Side-chain replacements in a minibinder against an RlpA-like protein

The target was the RlpA-like protein double-psi beta-barrel domain-containing protein from Pseudonocardia.

Target sequence: MWLAAAVCSLFTLAACGAETLPLTAVETTISVTAAPSTSPSTTSVPATAPTTSATTSAPPVTRPRTTSAPVAPVGPAGRSFSTEITFYSAYDNDPPGSRAIAHPNARHSQAGGTGTYADPLTLASDTREIALGTLVYVPLVKKYFVMEDDCAECISDWGGGKVPHLDLFMPNGNDSSVTACQEQLTPAGRVAVELNPPAGRAVSSSPLYSGGRCFAG

Starting minibinder sequence: ERYDFRDSLDGFSFRRDFRLFARYYERNGDELTRSDRRYIRRFLRFLRDVYRRGGFPRNPRDRRRLEKYYDFFYNRFGRDFDDDDFRRRRRRR

Here is the predicted structure of the unmutated complex.
């Protein structure tokens, strides 16, 4: 009887090539193919605004048209910061397809943004390294980001040796093609970014990823 | 300290390591944060790609990712692994 158990162990090792349970189970999870709600026209949208708008938008400023310098409240330059960066998306989040973030009250309720100063993209890092709500401008991709999510690799890097690392959210990442773009945009080493940047830095109008295409920096 | 991937990146080593990581993830997923699970899934997919290509990283970036992920696993979960070979060849930096 115990010999049969030993043989089973050996058989398990030999069968691991095909039926290695962990590999198969993880692949199912990773495939997440189910992924993206490809619900194209799901949007049975209630055409209506929900209700009475109680929102009295402030009167739209009668400011002169922005003719004089786009004067944005450009404060002093922020601090230059050399860091590793990587990219993530809803496709490789958990659960896959989710835009959930660890700190939904810092700026956005979920990962997003447009990359402008007024609406920065989500970044994830270690709160011991980068305080929640910190703005960061990333010249490599010409977009603004805000700290509002956790990054396990970043936390490990900071805790292990104070290696700085930011993980940058890529909108529109709904399919497996986004992972190649994440890899393509990731630099081999550290890059300079700007902490607490002023408004008015150049912002690229290209998305980082859209429709299976990567817009490399 | 560095993990020497050349000595342990043969196809058999990758299969064993992949099984160890995947088994740990299955047993301990409830104790992991969302970002932990995101990172582990990303790495397991990467390991599978490397294995499909013959078990050797094709460029320096892939090698560096292997080093970082092994360091992550050892620093985060190293005490839970019983493989002396795996643990002895890796140390925290």
């Amino acid at each position: 009887m115990w010999l049969a158990a030993a043989v089973c162990s050996l058989f398990t090792l030999a069968a691991c090539g095909a039926e290695t349970l962990p590999l198969t189970a993880v692949e199912t999870t990773i495939s997440v193919t189910a992924a993206p709600s490809t619900s194209p026209s799901t949007t049975s949208v209630p055409a209506t605004a929900p209700t009475t708008s109680a929102t009295t938008s402030a009167p739209p400023v009668t400011r002169p048209r922005t003719t004089s310098a786009p004067v944005a409240p450009v404060g002093p330059a922020g601090r230059s910061f050399s860091t590793e960066i990587t990219f993530y998306s809803a496709y490789d989040n958990d659960p896959p397809g989710s835009r959930a973030i660890a700190h939904p009250n810092a700026r956005h309720s979920q990962a997003g943004g447009t990359g402008t100063y007024a609406d920065p993209l989500t970044l994830a890092s270690d709160t011991r390294e980068i305080a929640l709500g910190t703005l960061v401008y990333v010249p490599l991709v010409k977009k603004y980001f805000v700290m509002e999510d956790d990054c396990a690799e970043c936390i490990s890097d900071w805790g292990g040796g104070k290696v700085p690392h930011l993980d940058l959210f890529m909108p529109n990442g709904n399919d497996s093609s986004v992972t190649a773009c994440q890899e393509q945009l990731t630099p081999a080493g550290r890059v300079a970014v700007e902490l607490n940047p002023p408004a008015g830095r150049a912002v690229s109008s290209s998305p980082l990823y859209s429709g299976g295409r990567c817009f490399a920096g | 300290e560095r993990y020497d991937f050349r000595d342990s990146l043969d196809g058999f080593s990758f299969r064993r390591d992949f099984r160890l990581f995947a088994r740990y993830y299955e047993r301990n997923g409830d104790e992991l944060t969302r970002s932990d699970r995101r990172y582990i899934r990303r790495f397991l997919r990467f390991l599978r790609d490397v294995y499909r290509r013959g078990g050797f990283p094709r460029n320096p970036r892939d090698r560096r990712r292997l080093e970082k992920y092994y360091d992550f696993f050892y620093n985060r979960f190293g005490r839970d692994f019983d493989d002396d070979d795996f643990r002895r060849r890796r140390r925290r930096r």

All structures and binding effects described here came from computation, and none was measured.

Carrying Arg37Lys + Tyr39Arg + Phe72Leu, the binder was predicted to attach to the target far less firmly. In the starting design, binder Arg37 formed a salt bridge with target Asp94, while its Tyr39 lay against target Glu153 and its Phe72 against target Ala152 and Ser156. The variant could not be placed reliably. Losing two aromatic rings may have outweighed the added positive charge, but the three effects could not be separated. The starting design remained the running best.

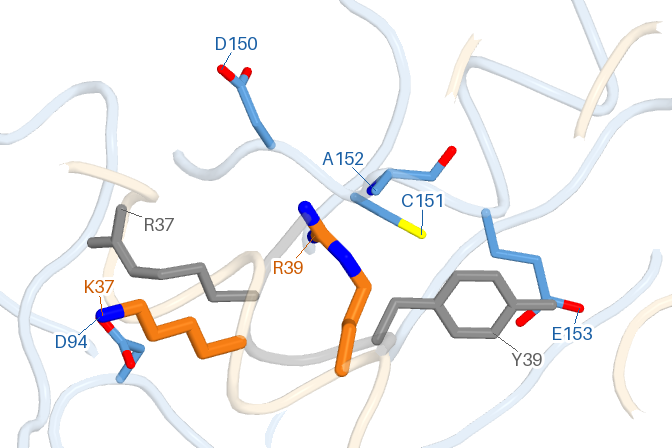
Binder Tyr39Arg and Arg37Lys near target Asp94 and Glu153, with old side chains in gray, new ones in orange and target residues in blue. Dashes in these pictures mark polar contacts in a single prediction; the text counts only contacts that most of the models share.

As a result of Arg41Phe, predicted affinity decreased sharply. Binder Arg41 had rested against target Ile30 and Pro96. These nonpolar neighbors might seem to suit a phenyl ring, yet no dependable complex emerged, suggesting that the site needed the flexibility or polar tip of arginine.

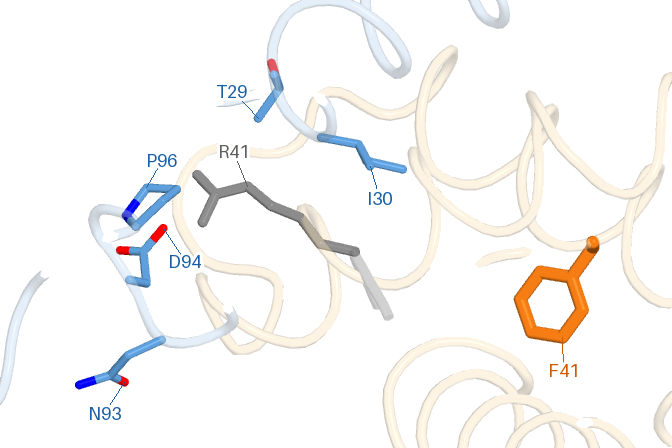
Binder Arg41Phe with target Ile30, Asn93, Asp94 and Pro96.

Variant Glu26Asp + Asn75Asp behaved in the calculation as a severely compromised binder. Binder Glu26 had only grazed target Ala25, and binder Asn75 had no lasting partner. The variant's position on the target was uncertain, and such sparse contacts did not explain so large a loss.

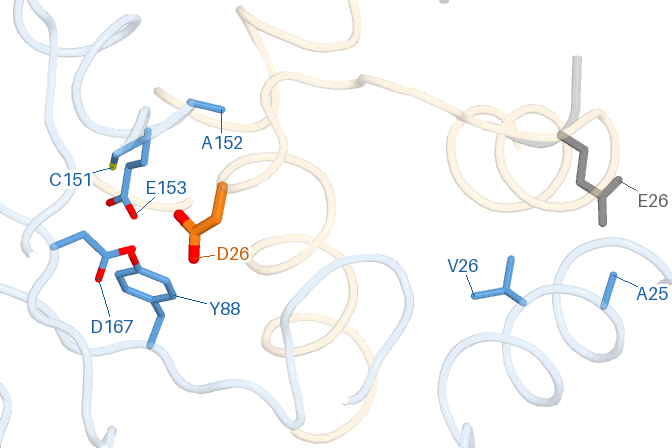
Binder Glu26Asp, with target residues including Ala25 and Val26.

Arg48Glu was a probable wash for predicted binding. Reversing the charge removed the salt bridge from binder Arg48 to target Glu27, and the binder shifted, leaving the new glutamate without a consistent partner. The bridge was apparently dispensable, as ion pairs can be when water competes for both charges. The replacement was not kept.

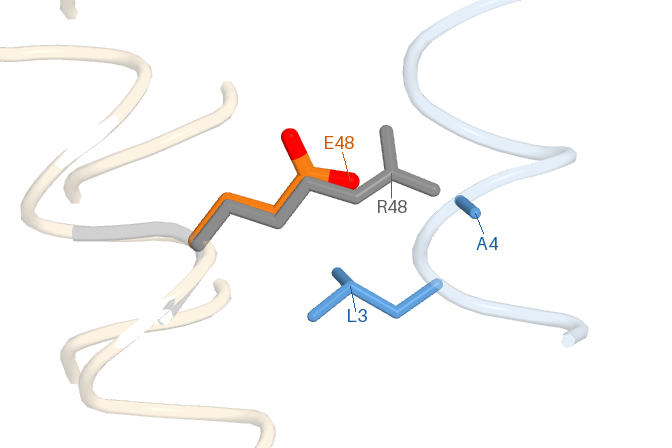
Binder Arg48Glu with target Leu3 and Ala4.

The Phe18Ala + Arg64Tyr replacements greatly reduced computed affinity for the target. Binder Phe18 had touched target Val26, and binder Arg64 had made a salt bridge to target Glu84 and a hydrogen bond to the backbone of target Ala188. No trustworthy arrangement was found for the variant. Alanine offers little packing surface and tyrosine has no positive charge, so either replacement could have been responsible.

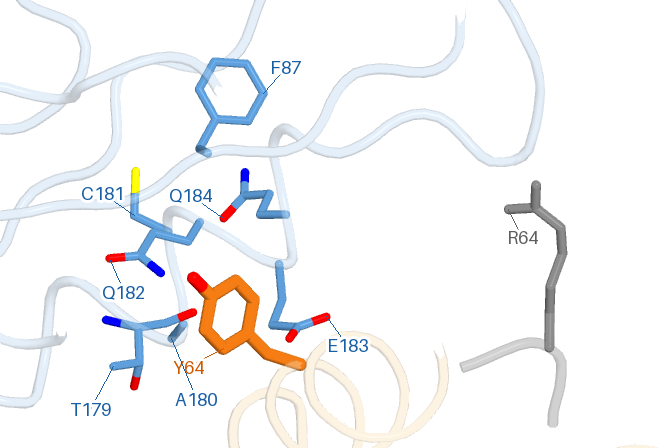
Binder Arg64Tyr with target Phe87 and the stretch from Thr179 to Gln184.

Carrying Arg42Met + Arg45Val + Phe72Leu, the binder was expected to attach less firmly. Binder Met42 still touched target Asp92, but binder Val45 lost the contact that arginine had made with target Tyr91. Binder Leu72 stayed against target Ser156 and traded target Ala152 for Glu153. As the binder moved, its Arg38 lost polar bonds to target Asn93, Asp149 and the Asp150 backbone, while its Arg34 took over the first two partners. That exchange may have been a poor one, though it could not be traced to one replacement.

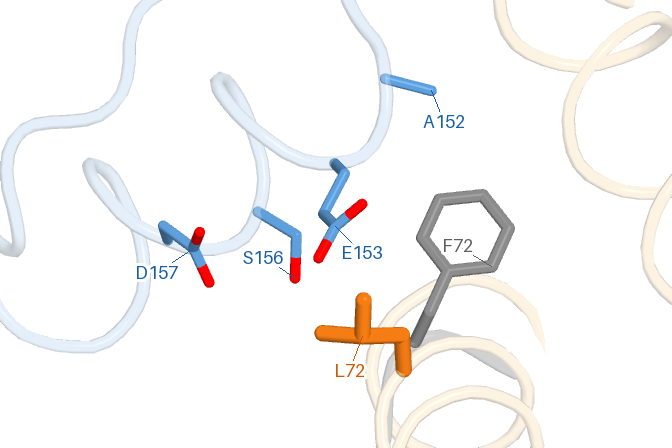
Binder Phe72Leu with target Ala152, Glu153, Ser156 and Asp157.

As a result of Arg45Ile, modelled affinity fell steeply. Binder Arg45 had lain against target Tyr91, and with isoleucine there was no convincing fit. Like valine, isoleucine is nonpolar and branches close to the backbone, which may have suited this helical position poorly. The contacts did not explain why it fared worse than the triple variant containing valine.

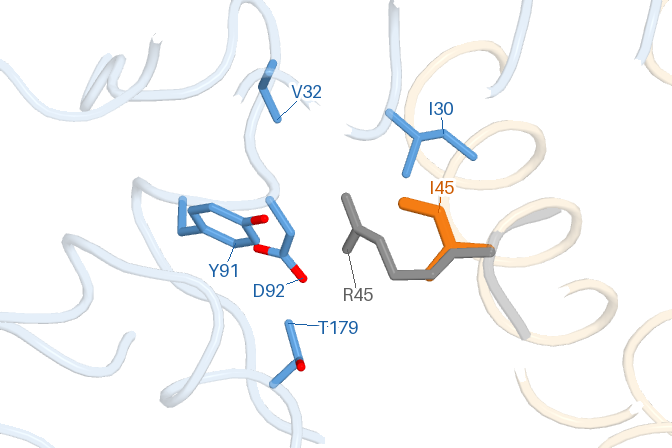
Binder Arg45Ile with target Tyr91, Asp92 and Thr179.

Variant Phe18Met + Tyr39His was predicted to be a much weaker binder. The original rings had met target Val26 and Glu153, respectively, and the variant had no well-defined placement. Both binder positions had now figured in two large losses, which hinted that their rings mattered, but neither had been changed alone.

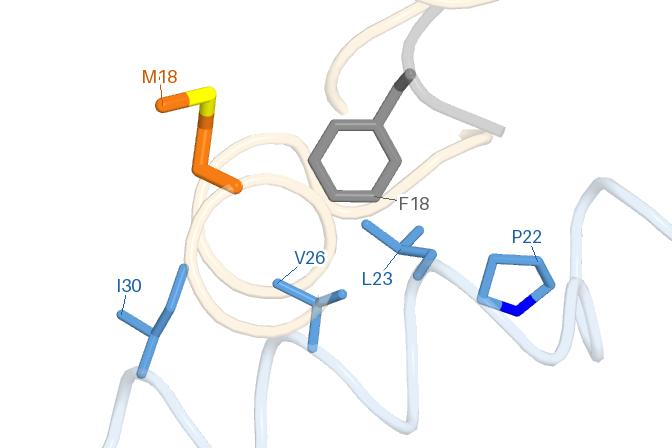
Binder Phe18Met with target Pro22, Leu23, Val26 and Ile30.

For Arg19Ser + Arg41Tyr + Arg65Lys, the prediction was a large impairment. Binder Arg19 had no regular partner, whereas its Arg41 touched target Ile30 and Pro96 and its Arg65 paired with target Glu183. The new contacts could not be assigned. The result echoed Arg41Phe and fitted a poor tolerance for rings at binder position 41, although the other replacements may have contributed. The starting design was still the running best.

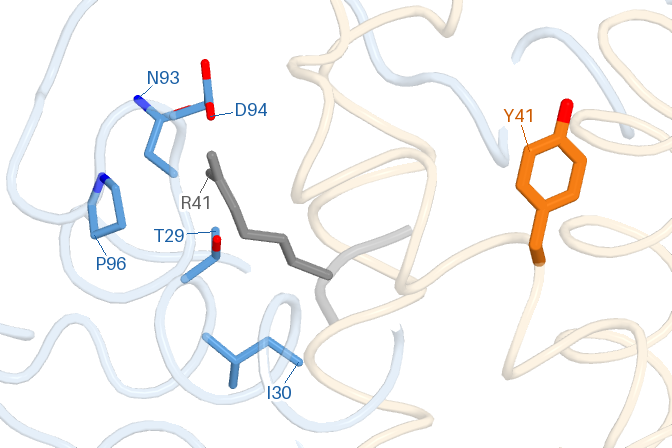
Binder Arg41Tyr with target Ile30, Asn93, Asp94 and Pro96.

The Arg42Lys replacement enhanced predicted affinity for the target. Binder Lys42 kept arginine's contact with target Asp92 and added a hydrogen bond to the backbone of target Phe87. The binder also shifted, bringing its Arg61 into a salt bridge with target Glu183. Lysine's compact ammonium group probably fitted this site better than the broad guanidinium, while retaining the charge that methionine had lacked. This variant became the running best.

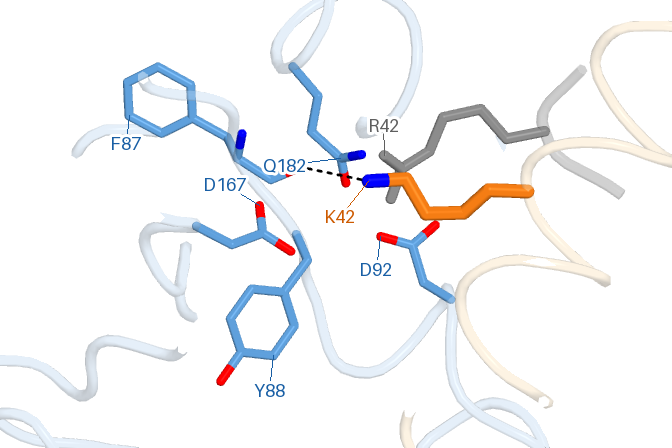
Binder Arg42Lys with target Phe87, Tyr88, Asp92 and Asp167.

Carrying Lys68Arg, the binder was expected to attach about as firmly as the running best. Binder Lys68 had formed salt bridges with target Glu84, Glu153 and Asp157, and arginine kept the latter two. A shift brought binder Phe72 against target Glu153 but broke the bridge from binder Arg61 to target Glu183. The acidic cluster seemed to accept either positive side chain, and lysine was retained.

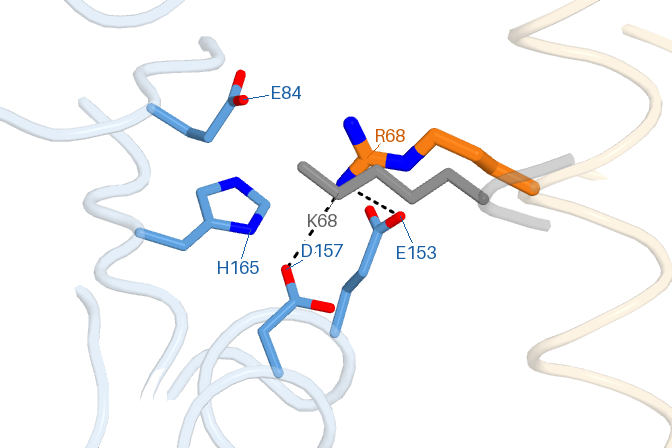
Binder Lys68Arg with target Glu84, Glu153, Asp157 and His165.

As a result of Tyr25Ser, computed affinity dropped far below that of the running best. Binder Tyr25 had formed a hydrogen bond with target Asp94, and the variant lacked a credible binding orientation. Serine also has a hydroxyl, but holds it much closer to the backbone, so it probably could not span the gap.

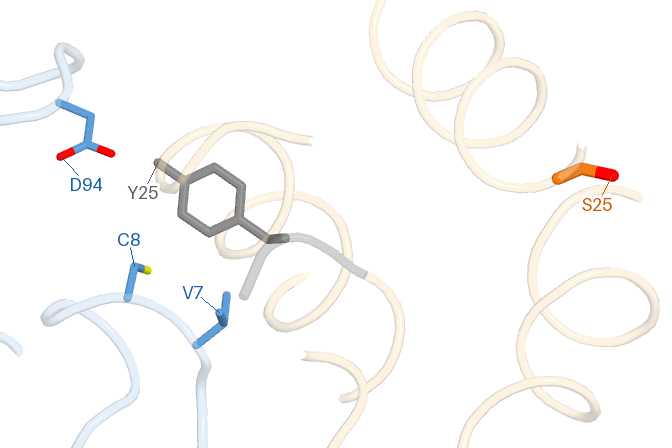
Binder Tyr25Ser with target Val7, Cys8 and Asp94.

Variant Arg45Asn + Asp49Phe behaved as an improved binder in the prediction. In the running best, binder Arg45 had formed a salt bridge with target Asp92 and touched target Thr179. Asparagine instead hydrogen-bonded to that aspartate and lay against target Tyr91, so a neutral polar residue could serve here. Binder Asp49 had made no stable contact, whereas phenylalanine settled onto Thr179, Ala180 and Glu183 of a target helix. The ring plausibly helped by adding packing and removing a negative charge near a glutamate, though neither replacement was tested alone.

The binder shifted as well. Its Lys42 gained a salt bridge to target Asp167 and its Phe46 met target Glu183, while its Arg38, Arg61 and Lys68 lost polar bonds to target Asn93, Glu183 and Glu153, respectively. Both replacements joined Arg42Lys in the running best.

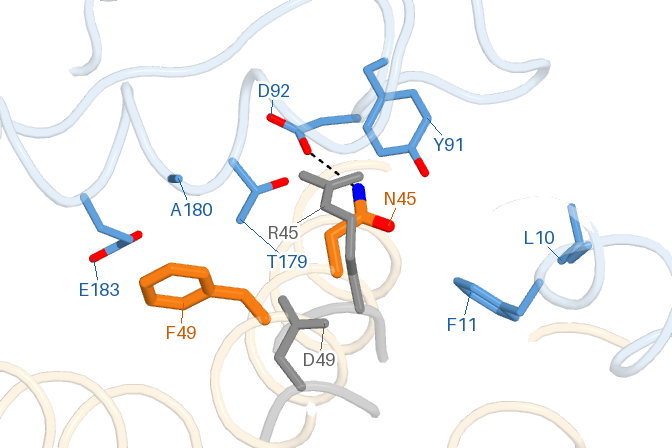
Binder Arg45Asn + Asp49Phe with target Tyr91, Asp92, Thr179, Ala180 and Glu183.

Arg38Asn brought a severe impairment in predicted binding. Binder Arg38 had nestled against target Tyr88, Asp92 and Asn93, with a salt bridge to target Asp149 and a hydrogen bond to the backbone of target Asp150. The variant gave no reliable complex. Asparagine, short and uncharged, presumably could not reach across this set of partners, and arginine was kept.

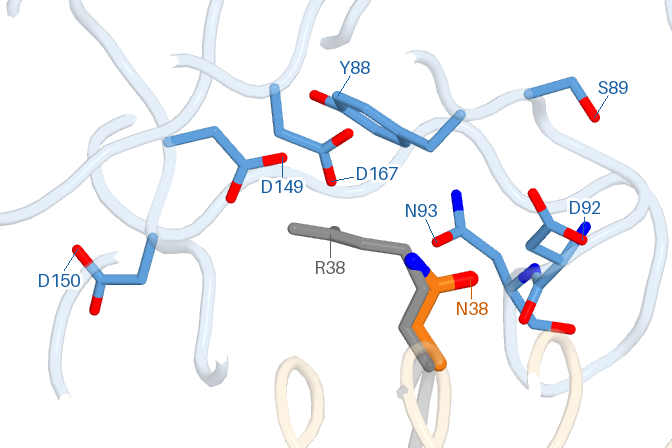
Binder Arg38Asn with target Tyr88, Asp92, Asn93, Asp149 and Asp150.

The Arg34His + Lys68Arg + Phe72Ala replacements enhanced modelled affinity for the target. Binder Arg34 had simply touched target Ala100, whereas histidine also hydrogen-bonded to that residue's backbone and contacted target Asn93. Binder Lys68 had by now been bridging only to target Asp157, and arginine added a bridge to target Glu153 and contact with target Glu84. Binder Ala72 kept contact with target Glu153 but gave up target Ala152 and Ser156.

With the accompanying shift, binder Arg38 and Arg64 regained hydrogen bonds to target Asn93 and the Ala188 backbone, and binder Tyr39 met target Ala152. The smaller side chains may have let the helices seat better, but no single replacement could be credited, and Lys68Arg alone had been neutral in an earlier background. All three were kept.

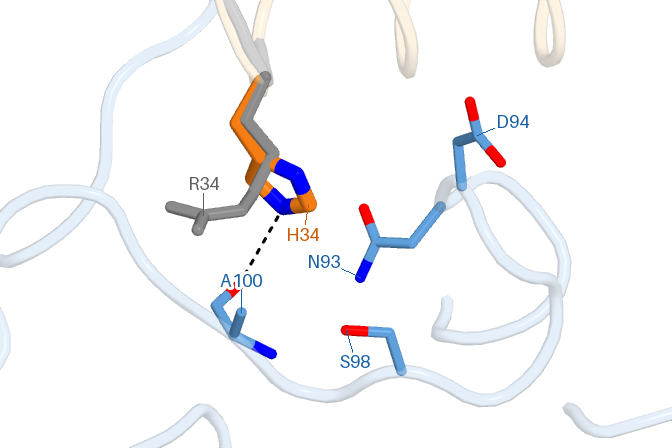
Binder Arg34His with target Asn93, Asp94, Ser98 and Ala100.

The best design overall carried Arg34His + Arg42Lys + Arg45Asn + Asp49Phe + Lys68Arg + Phe72Ala. It was predicted to bind far better than the starting design, and its interface was modelled with confidence.

Final sequence: ERYDFRDSLDGFSFRRDFRLFARYYERNGDELTHSDRRYIRKFLNFLRFVYRRGGFPRNPRDRRRLERYYDAFYNRFGRDFDDDDFRRRRRRR

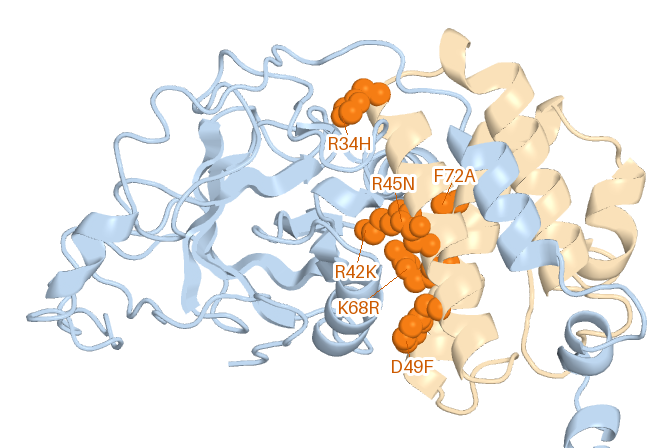
The whole final complex, with the target in pale blue, the binder in pale orange and side chains that differ from the start as orange spheres.

Taken together, the predictions favored a binder that met this acidic surface with well-placed positive charges and hydrogen bonds to the target backbone. The binder's second helix carried most of the interface. It did best with arginine at 38 reaching target Asp149, arginine at 41 bonding to the backbone of target Tyr91 through Asn93, and lysine at 42 between target Phe87 and Asp167. From the first helix, binder Tyr25 supplied the reach to target Asp94.

Support for other binder positions came only from combined replacements. It pointed to histidine at 34, tyrosine at 39, a polar residue at 45, and phenylalanine at 49 against the target helix. In the third helix, binder Arg64, Arg65 and Arg68 engaged the target acids Glu84, Glu153, Asp157 and Glu183, and alanine sufficed at binder position 72.

The predictions disfavored shortening binder residues 25 or 38, placing an aromatic ring at 41, or using a branched nonpolar residue at 45. They also gave reason for caution in replacing binder Phe18 or Tyr39, and in combining Glu26Asp with Asn75Asp, a pair that was costly despite its scant starting contacts.